The target was a putative bacterial monooxygenase.

Target sequence: MPLTIIADIRAEAGREDLVHAELAKLVAPTRAEAGCLQYDLHRAHEDGRHFFFYETWEDRDLWQAHMAAPHIASYLAATEGAVASFTVTEMERVA

Starting nanobody, numbered sequentially along the chain: EVQLVESGGGVVQPGGSLRLSCAASGFPETNSPGYWYRQAAGIERELIAAIASSGRTIYVDSVKGRFTISRDNSENTMYLQMNSLRAEDTGLYYCARWDESRDGSRIDLKLIWGQGTLVTVSS

A model of the two together, with the target as the first chain:
Amino acid sequence: MPLTIIADIRAEAGREDLVHAELAKLVAPTRAEAGCLQYDLHRAHEDGRHFFFYETWEDRDLWQAHMAAPHIASYLAATEGAVASFTVTEMERVA
Amino acid sequence: EVQLVESGGGVVQPGGSLRLSCAASGFPETNSPGYWYRQAAGIERELIAAIASSGRTIYVDSVKGRFTISRDNSENTMYLQMNSLRAEDTGLYYCARWDESRDGSRIDLKLIWGQGTLVTVSS
Repeated sequence: MPLTIIADIRAEAGREDLVHAELAKLVAPTRAEAGCLQYDLHRAHEDGRHFFFYETWEDRDLWQAHMAAPHIASYLAATEGAVASFTVTEMERVA
Repeated sequence: EVQLVESGGGVVQPGGSLRLSCAASGFPETNSPGYWYRQAAGIERELIAAIASSGRTIYVDSVKGRFTISRDNSENTMYLQMNSLRAEDTGLYYCARWDESRDGSRIDLKLIWGQGTLVTVSS
């Protein structure tokens, strides 16, 4: 059963351009991962520090492997201290 | 407070074996995914193995067939069995887990690292 993920990332004040640049680097490598069906980066109109990924994965195991991928580890190192919060919502598409 | 503690590193000859342990404490669940990374001198940490909540395992090509990740949920401990070790496996080995905090339907995630355990493969 495909898994839908909404990842919610908020940058620290003044760090939003760094966070945007580093998040953008994740797109191509993530789309190449096994099980990645969709991986789209969004920036909120009302808050330029607030970013979202809309993601679809073949299953939860493959999404969990993604969370530890080398490009994720690089992202975490590059944005140390720059990300105010990172939360996810796991969902199933019903329509 | 969540904590991860690695052990089992040491000096071994090429072709030898080591078993690393990662003891977890303070985590609210015992079945969360777990990861092993390694860091050679002058290089960024690299993921080498992962174990999902389901028990499914994933390895990078350089260790596939030689390393086995496993866990014992009753002891809240994760393992890395390393066989057929090579000089290029030398490095500092870290375990990691996502610490999850639930706020309603949202899950806050923070990656938690251990302190590392040194593996040296030398003749």

All structures and binding outcomes below were computed, and none was checked by experiment.

The first step changed Tyr35 to Val in the binder's CDR1. The tyrosine had hydrogen-bonded to the backbone of target Gln64 and rested against target Ala68. The mutation was predicted to diminish binding, so the starting design remained the parent, the best design so far. No reliable pose emerged, plausibly because valine lacks both the ring's reach and its hydroxyl.

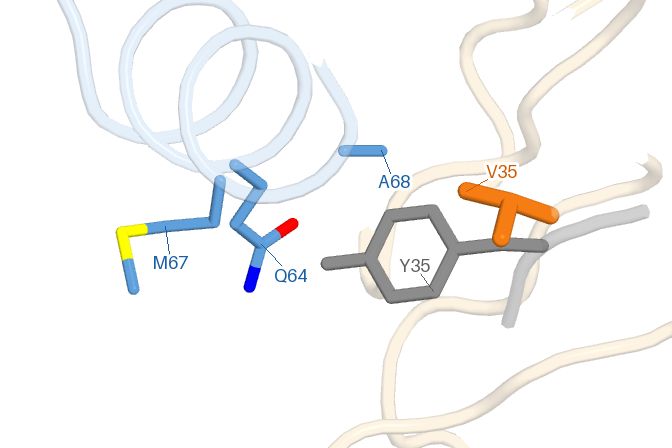
Tyr35 to Val near target Gln64, Met67 and Ala68, with the old side chain gray, the new one orange and target residues blue. Throughout, dashed lines are the polar contacts of just the one model drawn; some don't hold up in repeat predictions, and the text doesn't count them.

Step 2 combined Arg56 to Gly in CDR2 with Ser101 to Pro in CDR3. Arg56 had formed a salt bridge with target Asp59 and leaned on target Asp61, while Ser101 had no consistent contact. The pair was expected to hurt and was dropped. The variant could not be placed with confidence; either the lost charge or proline's constraint on the loop could have been responsible.

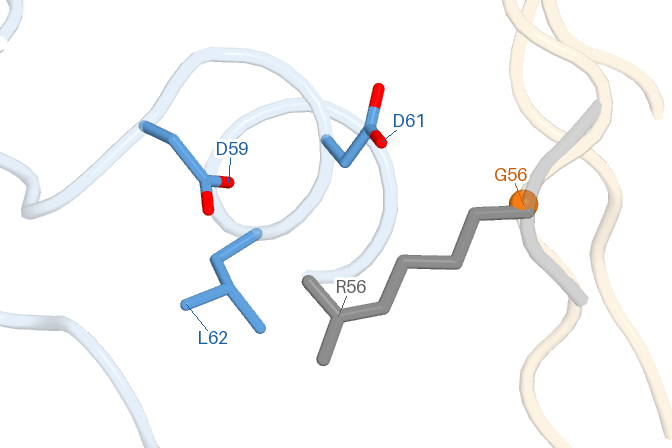
Arg56 to Gly, overlaid on the parent's pose, with target Asp59, Asp61 and Leu62.

Step 3 paired Tyr35 to Arg with Arg106 to Phe. Tyr35 had touched target Gln64 and Ala68, and Arg106 in CDR3 had made a salt bridge to target Asp8 and a hydrogen bond to target Thr87. Together the mutations were predicted to destabilize the complex severely, and neither was kept. There was no dependable pose, perhaps because polar contacts in two loops were disturbed at once.

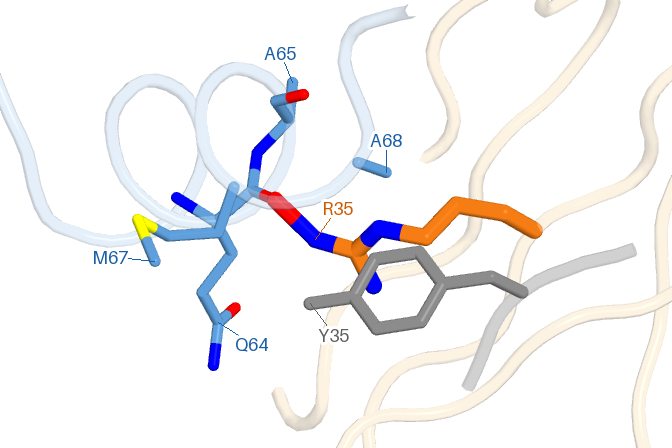
Tyr35 to Arg in the double mutant, with target Gln64, Ala65, Met67 and Ala68.

Step 4 changed Arg106 to His and Asp108 to Tyr in CDR3. Both old residues had touched target Thr87, and the arginine had also paired with target Asp8. Predicted binding was about the same, and the parent stayed. Both new rings lay against target Thr87, with Tyr108 also reaching target Ser85. Either the salt bridge mattered little or the added packing offset its loss.

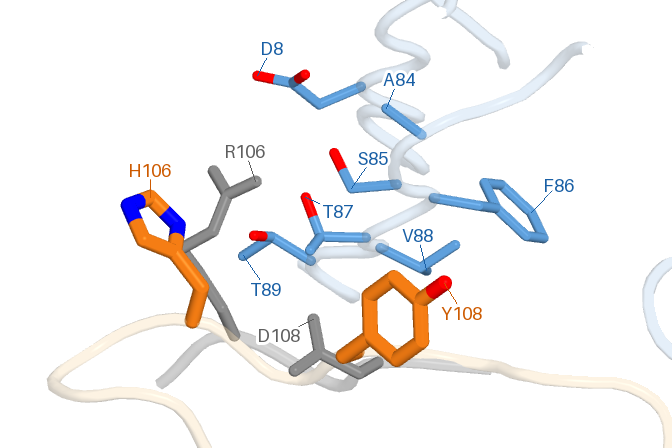
Arg106 to His and Asp108 to Tyr, with target Asp8 and the stretch from Ala84 to Thr89.

Step 5 brought two other CDR3 mutations, Trp98 to Gln and Ile107 to Val. Trp98 had nestled against target Met67, Leu76 and Phe86, while Ile107 had shared a backbone hydrogen bond with target Val88. The combination was expected to hurt badly and was discarded. Its pose was uncertain. A polar amide facing a hydrophobic patch seemed the likelier cause, since valine can make the same backbone bond as isoleucine.

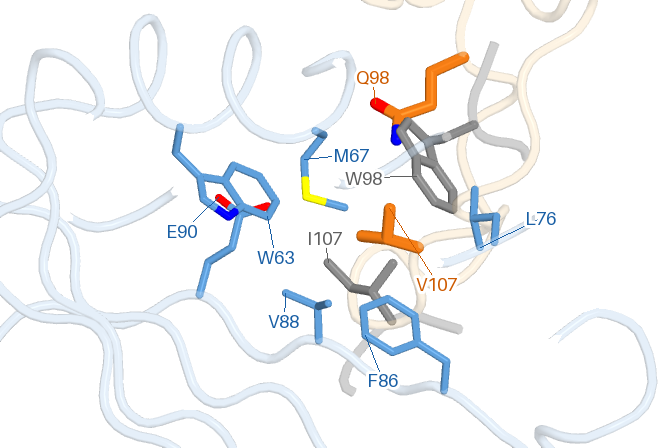
Trp98 to Gln and Ile107 to Val, with target residues including Met67, Leu76, Phe86 and Val88.

Step 6 tried Tyr35 to Arg alone, replacing the ring that met target Gln64 and Ala68. This was predicted to diminish binding and was not adopted. No trustworthy pose resulted, suggesting that a flexible, charged chain substituted poorly for tyrosine. The loss was smaller than in step 3, so Arg106 to Phe had probably added to the damage there.

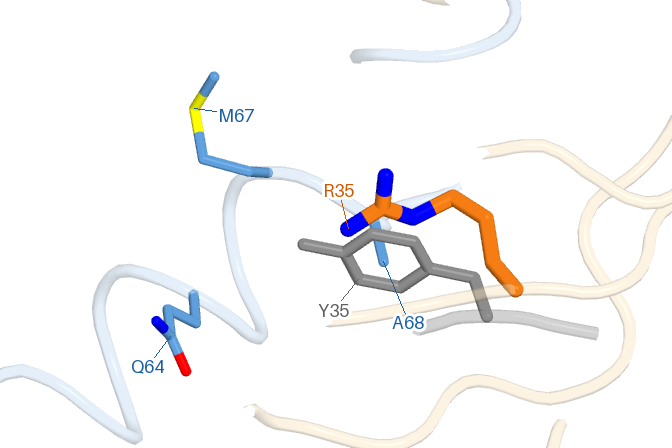
Tyr35 to Arg alone, with target Gln64, Met67 and Ala68.

In step 7, Asp108 to Gly removed a side chain that had rested on target Thr87. The modelled complex was about as stable as before, and the parent was retained. Glycine only grazed target Phe86 and Thr87. Along with step 4, this suggested that the side chain at binder position 108 contributed little.

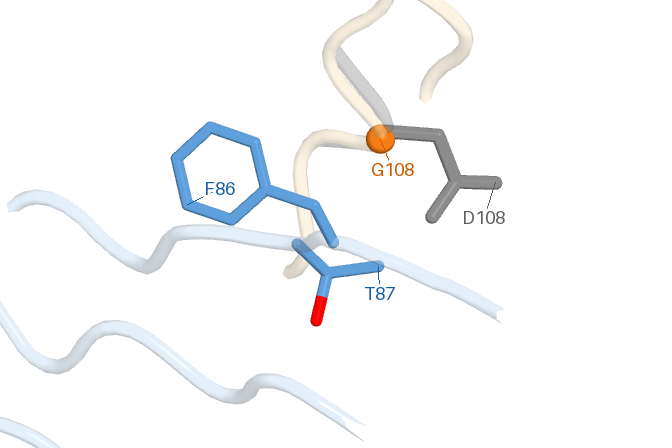
Asp108 to Gly beside target Phe86 and Thr87.

Step 8 changed Ser54 to Gly in CDR2, where the serine had hydrogen-bonded to target Asp61. The mutation was predicted to boost binding greatly, and the variant became the parent. Gly54 merely brushed target Gln64, but the binder as a whole shifted. Its Tyr35 left target Gln64 and Ala68 to hydrogen-bond with the backbone of target Met67 and pack against target Leu76. Framework Tyr37 gained a hydrogen bond to the backbone of target Ala73, and binder Pro33 lost contact with target Gln64. Releasing the bond to Asp61, or making the loop more flexible, may have let the binder settle better along the target's helices.

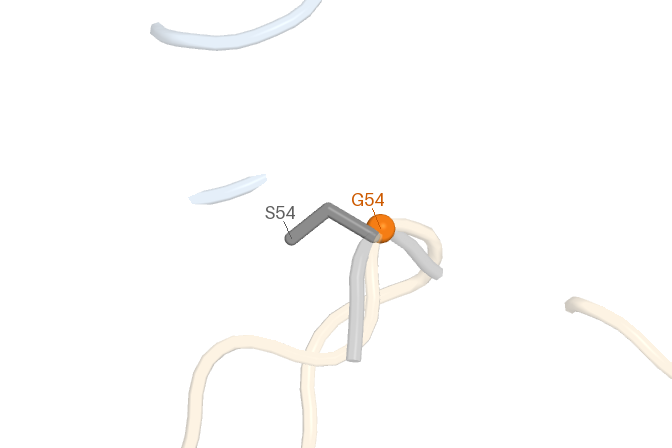
Ser54 to Gly, with the old binder overlaid on the new pose and no target residue near enough to draw.

Step 9 changed Leu109 to Asp in CDR3. The leucine had packed against target Phe86 and Val88 and bonded to the former backbone to backbone. The substitution was predicted to destabilize the complex sharply and was set aside. No clear pose was found, probably because burying a carboxylate against these nonpolar strand residues is costly.

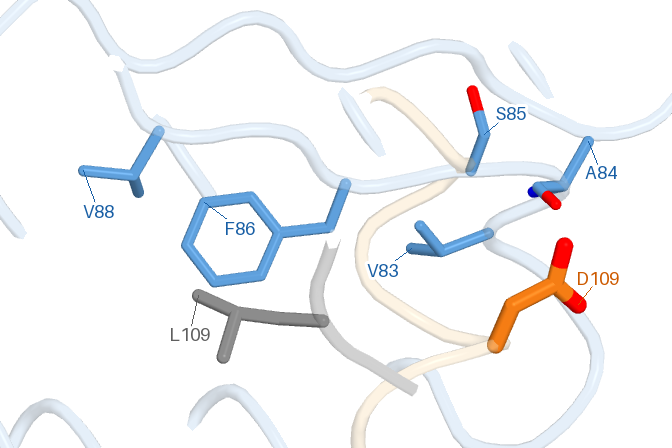
Leu109 to Asp, overlaid on the parent's pose, with target Val83, Ala84, Ser85, Phe86 and Val88.

Step 10 changed Trp98 to Phe, at the position facing target Met67, Leu76 and Phe86. This was expected to help and was carried forward. Phenylalanine kept the same partners, although binder Arg106 lost its hydrogen bond to target Thr87. The contacts alone did not explain the gain, but the smaller ring may have fitted more comfortably while supplying the nonpolar surface that glutamine lacked.

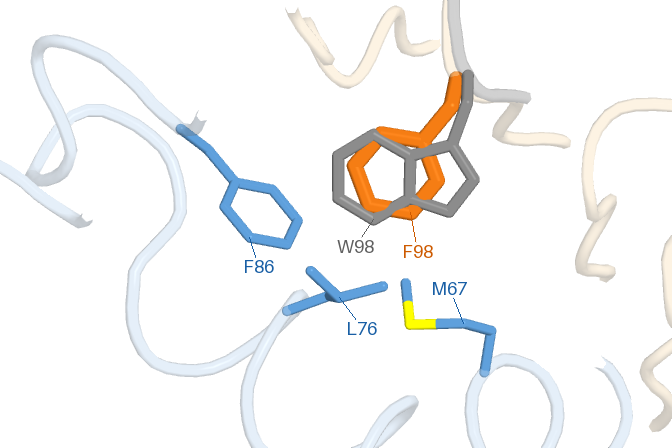
Trp98 to Phe against target Met67, Leu76 and Phe86.

Step 11 tested Tyr35 to Ile. In this parent, the tyrosine hydrogen-bonded to the backbone of target Met67 and lay against target Ala73 and Leu76. Predicted binding diminished steeply, so tyrosine stayed. Isoleucine held only the Ala73 contact. As with valine and arginine, the likely shortcoming was the absence of a rigid ring carrying a hydroxyl out to the target's backbone.

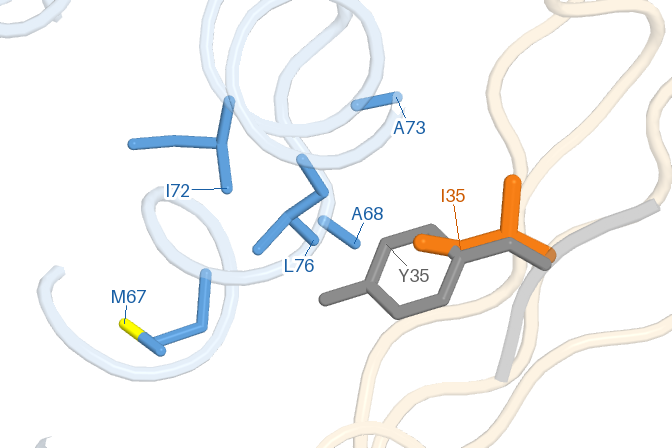
Tyr35 to Ile with target Met67, Ala68, Ile72, Ala73 and Leu76.

In step 12, Glu29 to Asp shortened a CDR1 residue that had no lasting contact with the target. It was expected to make little difference and was not kept. Aspartate also stayed clear of the target, which probably explained the tolerance despite small contact changes elsewhere.

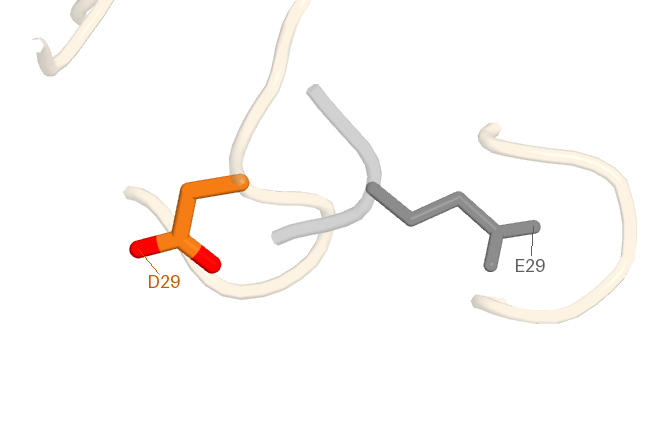
Glu29 to Asp, with no target residue near enough to draw.

Step 13 changed Ala52 to Thr in CDR2, where alanine had only skimmed target Gln64, Ala65 and Ala68. The mutation was expected to hurt considerably and was rejected. Threonine hydrogen-bonded to target Asp61 and pressed on target Gln64. Meanwhile, binder Tyr35 lost target Met67, Ala73 and Leu76 and returned to Ala68, and binder Pro33 and Leu47 regained their starting contacts. The larger, polar side chain appeared to undo much of the shift from step 8, at a cost its new hydrogen bond could not repay.

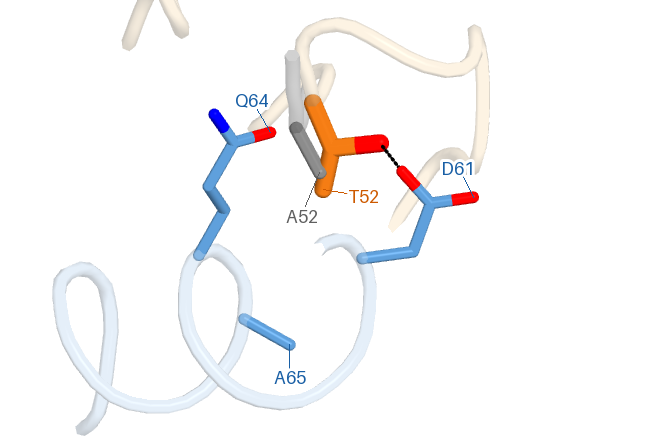
Ala52 to Thr, with the old binder overlaid on the new pose, near target Asp61, Gln64 and Ala65.

Step 14 changed Asp99 to Pro at a CDR3 position with no persistent target contact. This was predicted to destabilize the complex greatly, and the parent stood. The variant had no well-defined pose. No direct contact accounted for the loss, but proline may have distorted the backbone that positioned the binder's neighbouring Phe98.

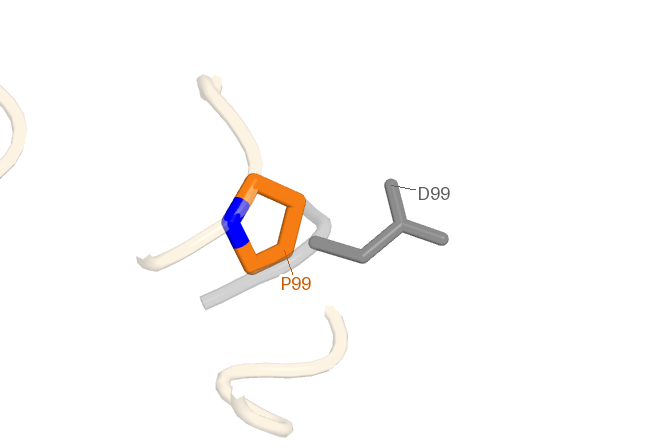
Asp99 to Pro, with no target residue within drawing range.

In step 15, Ser53 to Gly removed a CDR2 side chain from beside target Gln64. Predicted binding held roughly level, and serine was retained. Glycine made only faint contact with Gln64, so the serine's packing was probably worth little.

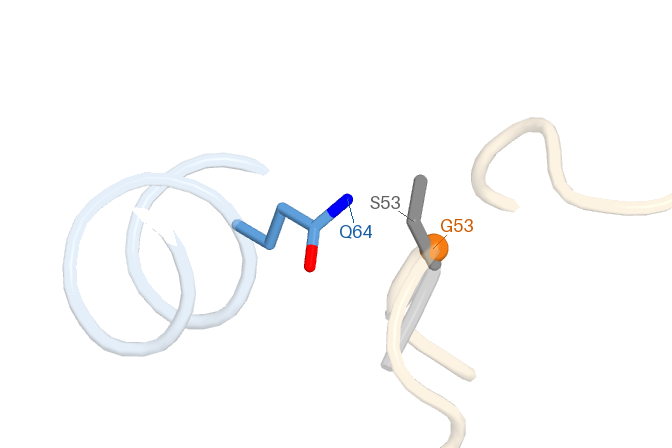
Ser53 to Gly beside target Gln64.

Step 16 combined Ile58 to Gln in CDR2 with Arg106 to Tyr. Ile58 had covered target Ala68 and Pro70, and Arg106 had rested on target Thr87. The pair was predicted to diminish binding markedly and was dropped. Gln58 made only glancing contacts from target Ala65 to Pro70, while Tyr106 still met target Thr87 and binder Asp108 lost its hydrogen bond to that residue. Weaker nonpolar packing at position 58 was a plausible cause, though an aromatic ring at 106 had also been suspect in step 3.

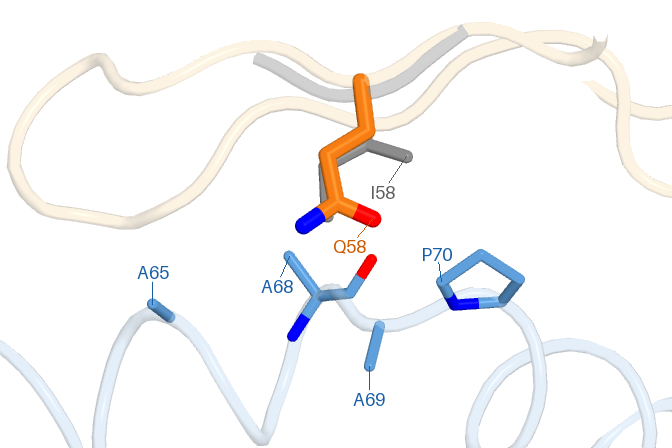
Ile58 to Gln with target Ala65, Ala68, Ala69 and Pro70.

Step 17 joined Ser101 to Arg with Leu109 to Met. Ser101 had no regular partner, whereas Leu109 had sat against target Phe86 and Val88. The mutations were predicted to stabilize the complex, and both passed into the parent. Met109 preserved the packing and the backbone bond to target Phe86, and Arg101 found no steady partner. Elsewhere, binder Arg102 gained a salt bridge to target Glu90, the backbone of binder Gly54 bonded to target Gln64, and binder Tyr35 lost target Ala73. Methionine may have fitted better, or arginine may have adjusted the loop; neither was tested alone.

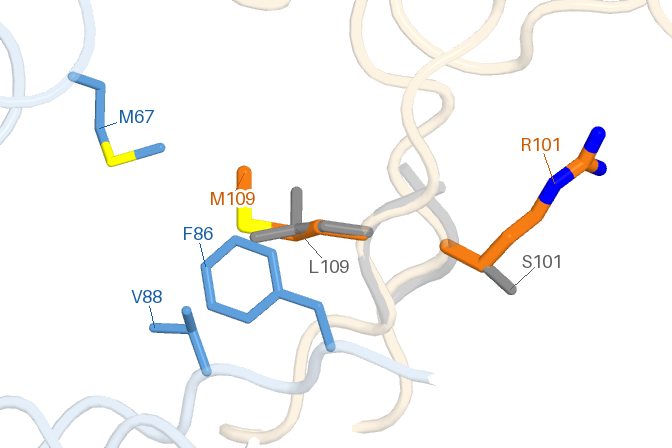
Leu109 to Met and Ser101 to Arg, with target Met67, Phe86 and Val88.

Step 18 made Ile107 to Val on its own, at the residue whose backbone paired with target Val88. The expected effect was negligible, and the parent was unchanged. Valine kept that bond, although binder Arg102 and Ser105 lost their links to target Glu90. Those links therefore seemed dispensable, and Trp98 to Gln looked more clearly like the cause of the loss in step 5, albeit on a different parent.

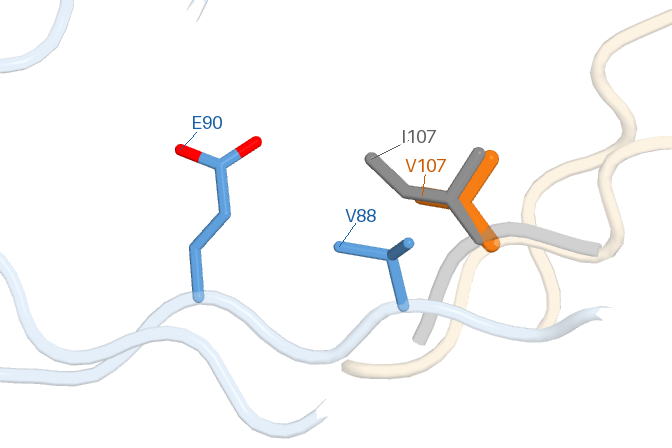
Ile107 to Val with target Val88 and Glu90.

The best design came from step 17 and carried Ser54 to Gly, Trp98 to Phe, Ser101 to Arg and Leu109 to Met. Together these were predicted to boost binding greatly over the start.

Final sequence: EVQLVESGGGVVQPGGSLRLSCAASGFPETNSPGYWYRQAAGIERELIAAIASGGRTIYVDSVKGRFTISRDNSENTMYLQMNSLRAEDTGLYYCARFDERRDGSRIDMKLIWGQGTLVTVSS

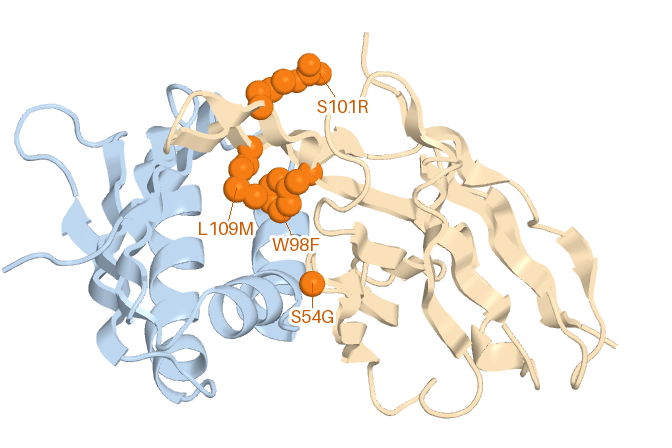
The final complex, with the target pale blue, the binder pale orange and side chains that differ from the start as orange spheres.

Overall, the predictions favored a binder that covered the nonpolar surface between the target's helices and strand. They preferred tyrosine at binder position 35, reaching target Leu76 and the Met67 backbone, and phenylalanine at 98, against target Met67, Leu76 and Phe86. Position 109 suited methionine or leucine against target Phe86 and Val88, with CDR3 running backbone to backbone along that strand. In CDR2, the favored pose went with small residues, Ala52 and Gly54, and probably benefited from nonpolar Ile58. Framework Tyr37, Arg45, Leu47 and Trp113 also met the target from Pro70 to Glu80 but were never varied.

Binder positions 29, 53, 107 and 108 tolerated the single mutations tried. The predictions argued against replacing Tyr35, placing a charge at 109 or proline at 99, and enlarging Ala52 toward target Asp61. Less certainly, because they were tested only in pairs, they also disfavored glutamine at 58 or 98 and phenylalanine or tyrosine at 106.